Engineer: An exposed isoleucine lies among the helices of this target, an Actinomycetes HTH lysR-type domain-containing protein, and both chains of our antibody Fv reach it.

The target: MDVTLLSAFVRVSEIGSISEAAPVLGYSQPGLSQRIQSLERRLGCRLFERGPQGVQLTDTGAAVLPYARILLTVADELAATARRPVG

The starting Fv: VH: QVQLVESGPEMRKPGESLKISCKTSGYTSTPYIIAWVRQLPGKGLQWMGIIVTKLGLKRYHPSVQGHVTMSTDSSLTTAYLQWSSLKASDTGIYYCARDDDLEIGTWGLGSWGQGTLVTVSS VL: DIQLTQSPDSLAVSLGERATINCKSSQSLFHKYFGHNLLAWYQHKSGQPPKLLFFWDSKRASGVSDRFSGSGSGTDFTLTIDNLQAEDVALYYCQHGNLFQKNFGQGTKLEIK

Modelled complex:
């Protein structure tokens, strides 16, 4: 599971729009859409649906979101731990 | 709205055990975070530890590691903070707090219990 | 191992004036995967639990007056209270939070001059 796919998912869920999130994340709009689709294929579910304000989480997307945030935090701690001096 | 209700004030002597509780009125099948934060006399707010419900991930502040235990009940609606042997220096107010917006990712503590006063004296 | 230092430790400000509280972290609080500074502000009045004012350094929590504002750059963060009211007398804390630590600054006492 690529942490950048999880980060894209979390950021799109917060922003609510792929077109608005893409420049913030440094992707083209098609590039970001493909990253979201790649994550959905890996999980075997849809995470977003069209809503009145762009995209919104599906029920499954809302259930997955806390786990995505937990994984990103643990990934950051893993990297930080690897850089700490062993005492 | 998530509400946290803590158990009532406690008076104990040094060396006695104590278990205090924090019950949440709103819950979900997804994981969330309960933090314990204390205020000792004349001191500011100090985090004691966190527990991620459902996953059982725990982290203690080094100052309380080995001195307290955090846990939850099987329904994941009640969190506990427990001492096997209290010290006079444990006297203070103990808050539980929850991240209400884990799916939004605030990493702030938006819901707080009312606080449990723990008094430890001879 | 993030440490937060608030300044001043206490301040007195006249009603209707502006109060400014600073928080400096030992490291950047920006989280590349979440895209925010993970810095929160709390108000703590005697006899009440702490109240969240801001998260992500500048995002106002629900029910917090427009007189309050939060801002930050790098390791330096500021809480500003405009048009100070008597009800604003409290301790104020900054806090960095994640799954591994929930460190608070030492607190700043705000009083009416």
């Amino acid at each position: 599971m690529d942490v950048t796919l999880l980060s894209a998912f979390v950021r799109v869920s917060e922003i609510g729009s792929i077109s608005e999130a893409a420049p913030v994340l440094g992707y083209s709009q098609p590039g970001l859409s493909q990253r979201i689709q790649s994550l959905e294929r890996r999980l075997g579910c849809r995470l977003f649906e069209r809503g009145p304000q762009g995209v919104q989480l599906t029920d499954t997307g809302a259930a997955v979101l806390p786990y995505a945030r937990i994984l990103l935090t643990v990934a950051d701690e893993l990297a930080a731990t690897a850089r700490r001096p062993v005492g | 709205q998530v509400q946290l209700v803590e158990s009532g004030p406690e008076m104990r002597k040094p060396g006695e055990s104590l278990k205090i509780s924090c019950k949440t009125s709103g819950y979900t099948s997804t994981p969330y975070i309960i933090a314990w934060v204390r205020q000792l006399p004349g001191k500011g707010l100090q985090w004691m530890g966190i527990i991620v419900t459902k996953l059982g991930l725990k982290r203690y502040h080094p100052s309380v590691q080995g001195h307290v235990t955090m846990s939850t009940d099987s329904s994941l609606t009640t969190a506990y903070l427990q001492w096997s042997s209290l010290k006079a220096s444990d006297t203070g107010i103990y808050y539980c707090a929850r991240d209400d917006d884990l799916e939004i990712g605030t990493w702030g503590l938006g819901s707080w219990g009312q606080g449990t006063l723990v008094t430890v004296s001879s | 191992d993030i440490q937060l230092t608030q300044s001043p430790d206490s301040l007195a400000v006249s009603l209707g004036e502006r109060a400014t509280i600073n928080c400096k972290s030992s490291q950047s609080l920006f989280h590349k995967y979440f895209g925010h500074n993970l810095l929160a502000w709390y108000q703590h009045k005697s006899g009440q639990p702490p109240k969240l004012l801001f998260f992500w350094d500048s995002k106002r929590a629900s029910g917090v007056s427009d007189r309050f504002s939060g801002s930050g750059s790098g390791t330096d963060f500021t809480l500003t209270i405009d048009n100070l009211q008597a009800e604003d007398v409290a301790l104020y804390y900054c806090q960095h939070g994640n799954l591994f630590q929930k460190n608070f600054g030492q607190g700043t006492k705000l009083e009416i001059k």

Analyst: That is I70. Binder residues carry VH or VL, numbered sequentially along each chain; the rest are the target's. All structures and binding changes here are computed, not measured. The best design so far is the template.

Engineer: VL K32 has no steady contact, while VL F100 rests on T73, V74 and E77. Does VL K32->G/F100->L weaken or strengthen the association?

Analyst: It is predicted to weaken it. No reliable pose emerges, and either change could be responsible.

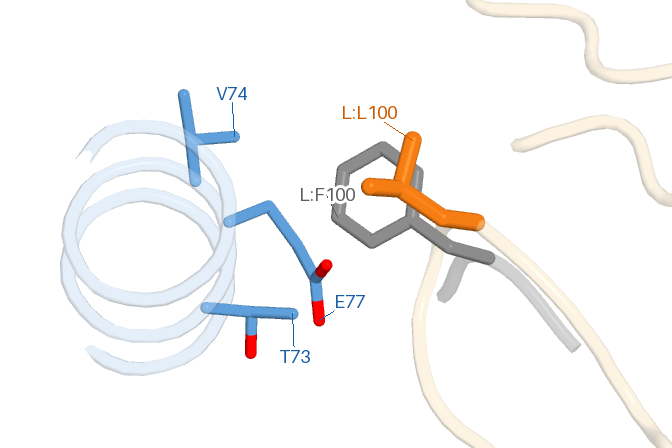
VL F100->L near T73, V74 and E77, with old side chains gray, new ones orange and target residues blue. Only one of the repeated predictions is pictured each time, with dashes for its possible hydrogen bonds; a bond that most other predictions lack is treated as absent in the text.

Engineer: Would VL K32->I alone, replacing that same lysine, hurt binding?

Analyst: Yes, it's predicted to hurt, and the pose is uncertain. Contacts don't explain it; perhaps the lysine supports the shape of CDR-L1.

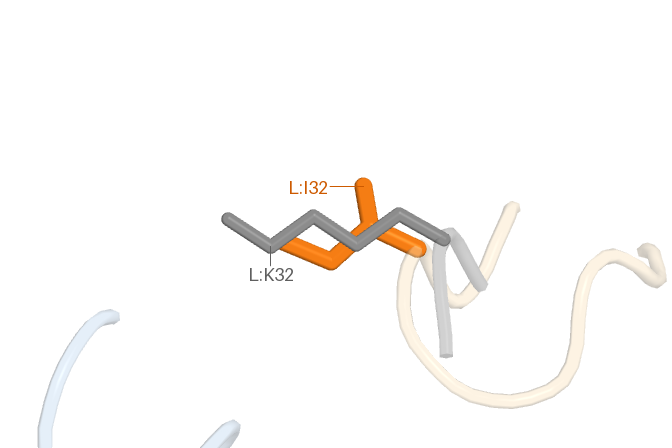
VL K32->I, with no target residue close enough to draw.

Engineer: VL G35 grazes R11, and VL H36 hydrogen-bonds to E14. Estimate the effect of VL G35->T/H36->D.

Analyst: It likely impairs binding, with no dependable pose. Aspartate may repel E14, or the loop may need glycine's flexibility.

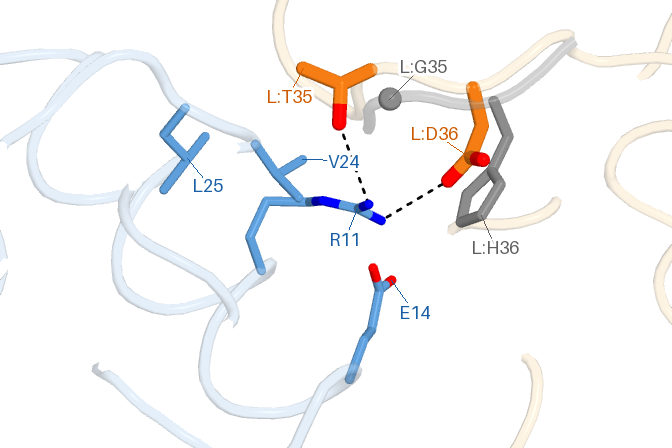
VL G35->T/H36->D near R11 and E14.

Engineer: VL Y33 lies against V3, S7 and L72. Is the interaction reinforced by VL K32->T/Y33->I?

Analyst: No, likely undermined. The pose is unresolved. Losing the ring could matter, but so could losing the lysine.

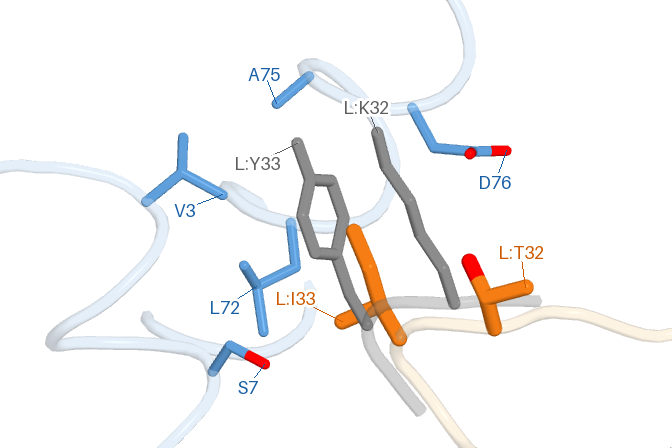
VL K32->T/Y33->I near V3, S7 and L72.

Engineer: VH E103 hydrogen-bonds to R69 through backbone, and VL W56 leans on E14. Is VH E103->P/VL W56->Y favourable?

Analyst: It looks neutral in the prediction, so the template stays. Proline packs against R69, tyrosine only brushes E14 and R69, and VH I104 gains I70. Gains and losses may cancel.

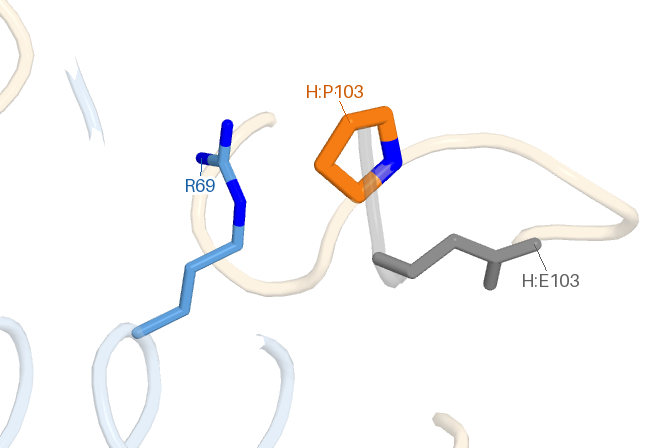
VH E103->P beside R69, with the old binder laid onto the new pose.

Engineer: VH T30 touches A63 and P66, and VH L55 touches I70. Does VH T30->F/L55->W strengthen or weaken binding?

Analyst: It weakens predicted binding and leaves no trustworthy pose. The two large rings may crowd this face.

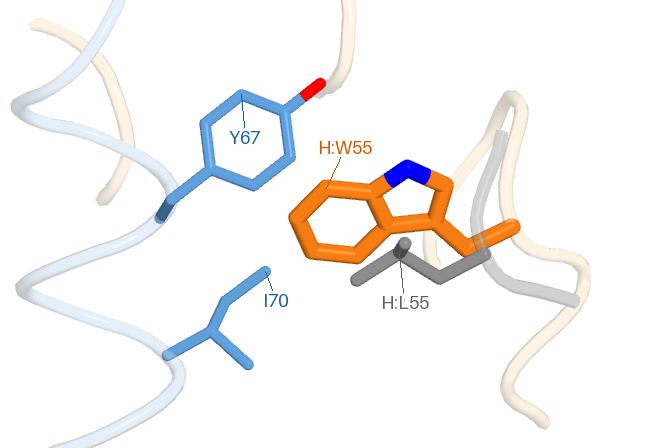
VH L55->W near Y67 and I70.

Engineer: VL H31 touches D76; VL F34 touches R69 and L72, with a backbone bond to R11. Would changing both along with that threonine, VH T30->L/VL H31->T/F34->L, hurt?

Analyst: No, it should help greatly, and this becomes the template. VH L30 and VL T31 keep their predecessors' partners. VL L34 packs on L72 and T73, and both it and VL K32 form backbone hydrogen bonds to D76, though VH E103 loses its bond to R69. Smaller side chains may let CDR-L1 settle around D76, but no single change can be credited.

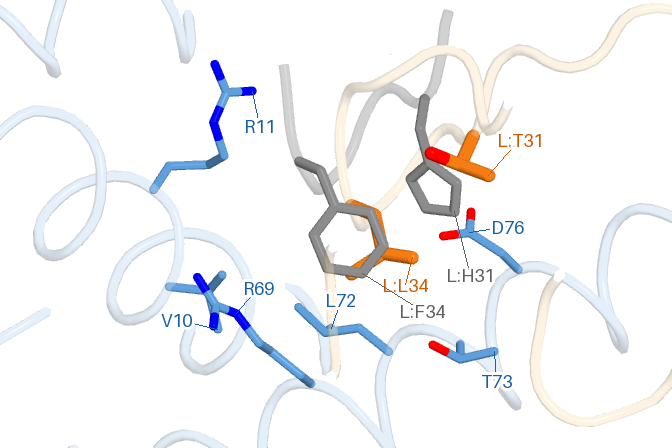
VL H31->T/F34->L near R69, L72, T73 and D76.

Engineer: VH L102 now lacks steady contact, and VL H36 still bonds to E14. What is your estimate for VH L102->R/VL H36->K?

Analyst: It likely impairs binding. Lysine forms a salt bridge with E14, but arginine finds no lasting partner, VH I104 loses I70 and VL L34 loses T73. The charge pair apparently can't offset the rearranged packing.

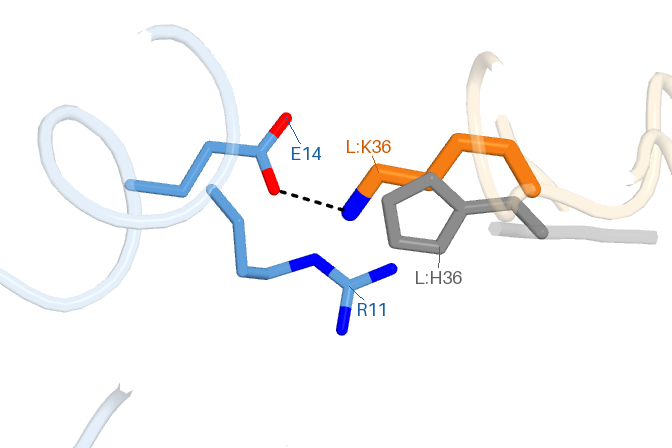
VL H36->K near R11 and E14.

Engineer: VH P31 sits against P66, Y67 and I70, and VH L55 against I70. Does VH P31->T/L55->Y reinforce the interaction?

Analyst: No, it is likely badly undermined. Threonine keeps only Y67, tyrosine has no steady contact, and VH L30 loses A63. This hydrophobic patch seems to need a close fit.

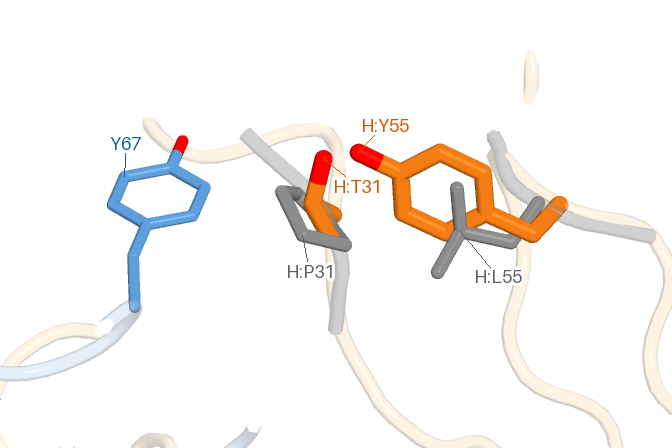
VH P31->T/L55->Y near Y67, with the old binder laid onto the new pose.

Engineer: VL K32 now holds D76 through its backbone. Is VL K32->S favourable?

Analyst: Strongly unfavourable, by prediction. Serine keeps that bond, so contacts don't explain the drop. The lysine's charge may suit the nearby acidic D76 and E77.

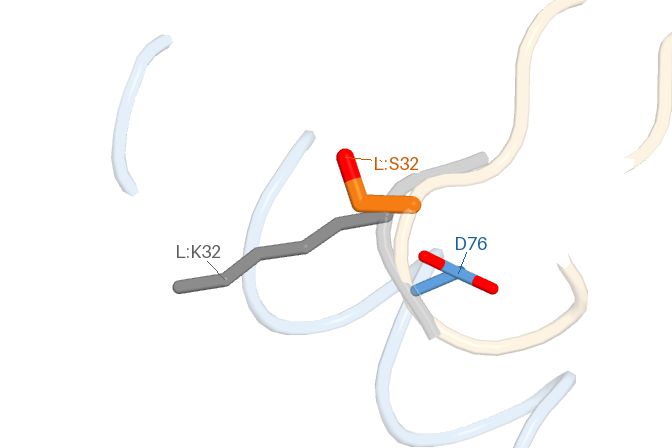
VL K32->S beside D76.

Engineer: Does VH L55->D, swapping only the leucine on I70, weaken or strengthen the association?

Analyst: It is expected to weaken it. Aspartate makes no steady contact, VH P31 loses I70, and VH L30 loses A63. A carboxylate is presumably a poor cover for isoleucine.

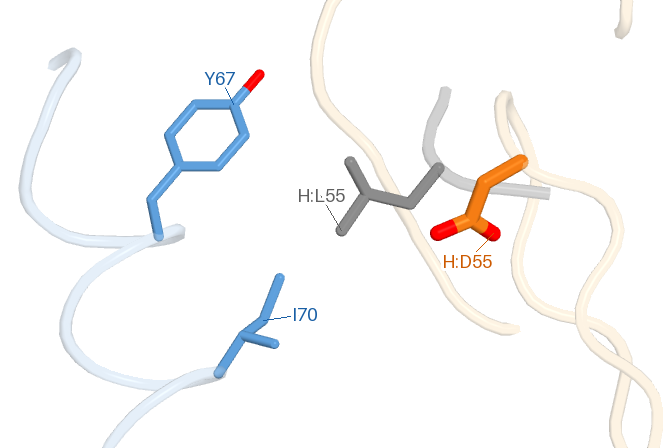
VH L55->D near Y67 and I70.

Engineer: VL Y33 covers V3, L72, A75 and D76; VL L34 covers L72 and T73; VL F100 covers V74 and E77. Would VL Y33->F/L34->V/F100->T hurt?

Analyst: Yes, it's predicted to hurt a lot. The first two keep their contacts, while threonine loses V74 and hardly reaches E77. That points to the lost VL F100 ring, without isolating it.

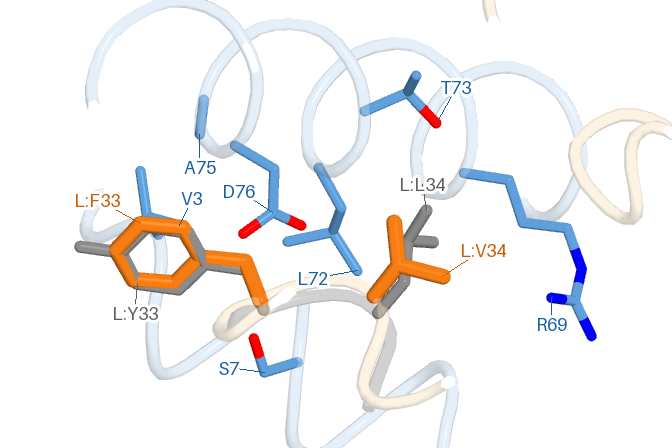
VL Y33->F/L34->V near V3, S7, L72, T73 and D76.

Engineer: VL Q27 just brushes R84, and VL K102 has no steady partner. Estimate the effect of VL Q27->E/K102->M.

Analyst: It likely improves binding and becomes the template. Glutamate forms a salt bridge with R84, in a target loop, and VL L34 gains R69. The charge pair is the plausible reason, though methionine, still without steady contact, may contribute indirectly.

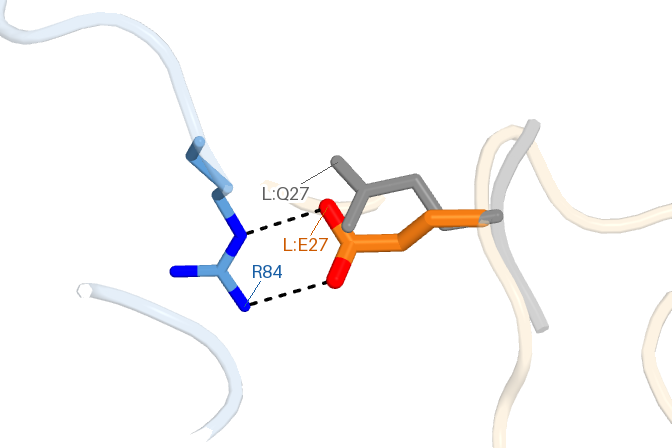
VL Q27->E beside R84.

Engineer: VH P31 still meets P66, Y67 and I70, and VL K32 meets D76. Is binding reinforced by VH P31->A/VL K32->M?

Analyst: No, likely undermined severely. Methionine keeps the backbone bond, but alanine has no steady contact, VH L30 loses A63 and P66, and VH I104 loses I70. Proline may brace CDR-H1, although replacing the lysine is costly even alone.

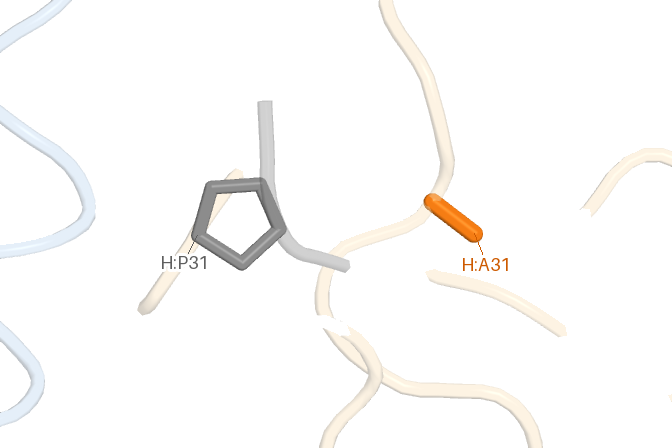
VH P31->A, with the old binder laid onto the new pose and no target residue close enough to draw.

Engineer: VH W107, in CDR-H3, now packs on T73 and hydrogen-bonds to it. Is VH W107->Y favourable?

Analyst: Favourable in the prediction, making it the template. Tyrosine keeps both interactions, and VL L99 gains I70. The smaller ring may let its neighbours close in.

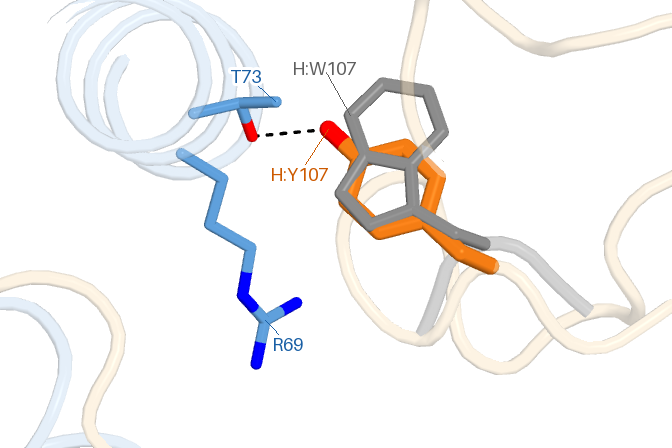
VH W107->Y near R69 and T73.

Engineer: VH L30 rests on A63 and P66. Does VH L30->Y weaken or strengthen the association?

Analyst: Neither, as modelled, so leucine stays. Tyrosine also reaches A62, suggesting room for a ring here but no benefit from one.

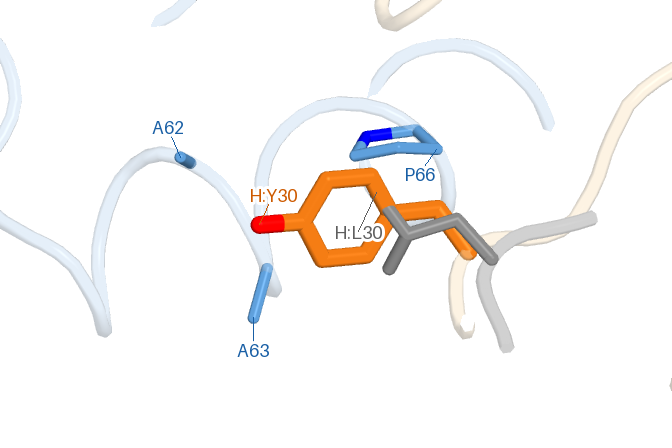
VH L30->Y near A62, A63 and P66.

Engineer: Which design is best overall?

Analyst: The one carrying VH T30->L/W107->Y and VL Q27->E/H31->T/F34->L/K102->M. Its modelled interface is confident, and its predicted binding is far better than the start's.

Its sequence: VH: QVQLVESGPEMRKPGESLKISCKTSGYTSLPYIIAWVRQLPGKGLQWMGIIVTKLGLKRYHPSVQGHVTMSTDSSLTTAYLQWSSLKASDTGIYYCARDDDLEIGTYGLGSWGQGTLVTVSS VL: DIQLTQSPDSLAVSLGERATINCKSSESLFTKYLGHNLLAWYQHKSGQPPKLLFFWDSKRASGVSDRFSGSGSGTDFTLTIDNLQAEDVALYYCQHGNLFQMNFGQGTKLEIK

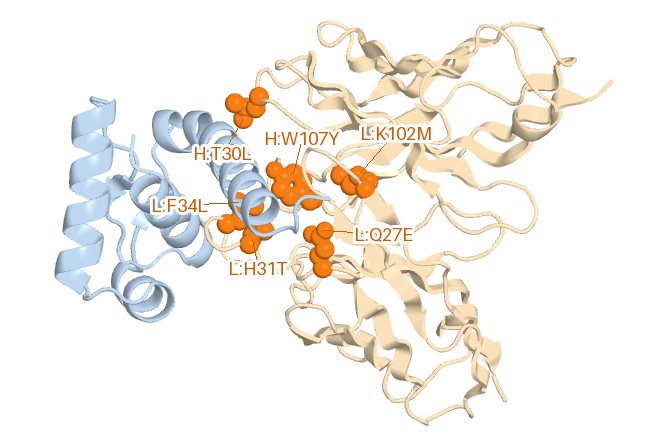
The final complex, target pale blue and binder pale orange, with side chains that differ from the start as orange spheres.

Engineer: What does this target want from a binder?

Analyst: The predictions favour snug hydrophobic cover on A63, P66, Y67 and I70, from VH L30, P31, L55 and I104 and VL L99. On T73, they prefer tyrosine to tryptophan at VH 107. They favour CDR-L1 backbone bonds to D76, with lysine at VL 32 and packing from VL Y33 and L34. Around the edge, they support histidine at VL 36 facing E14, a ring at VL 100 over E77, and an acid at VL 27 facing R84, though these are tested only in combinations.

They argue against replacing VL K32 or putting an acid at VH 55. Variants that enlarge VH L55, remove VH P31 or shrink VL F100 also fare worse, always alongside other changes.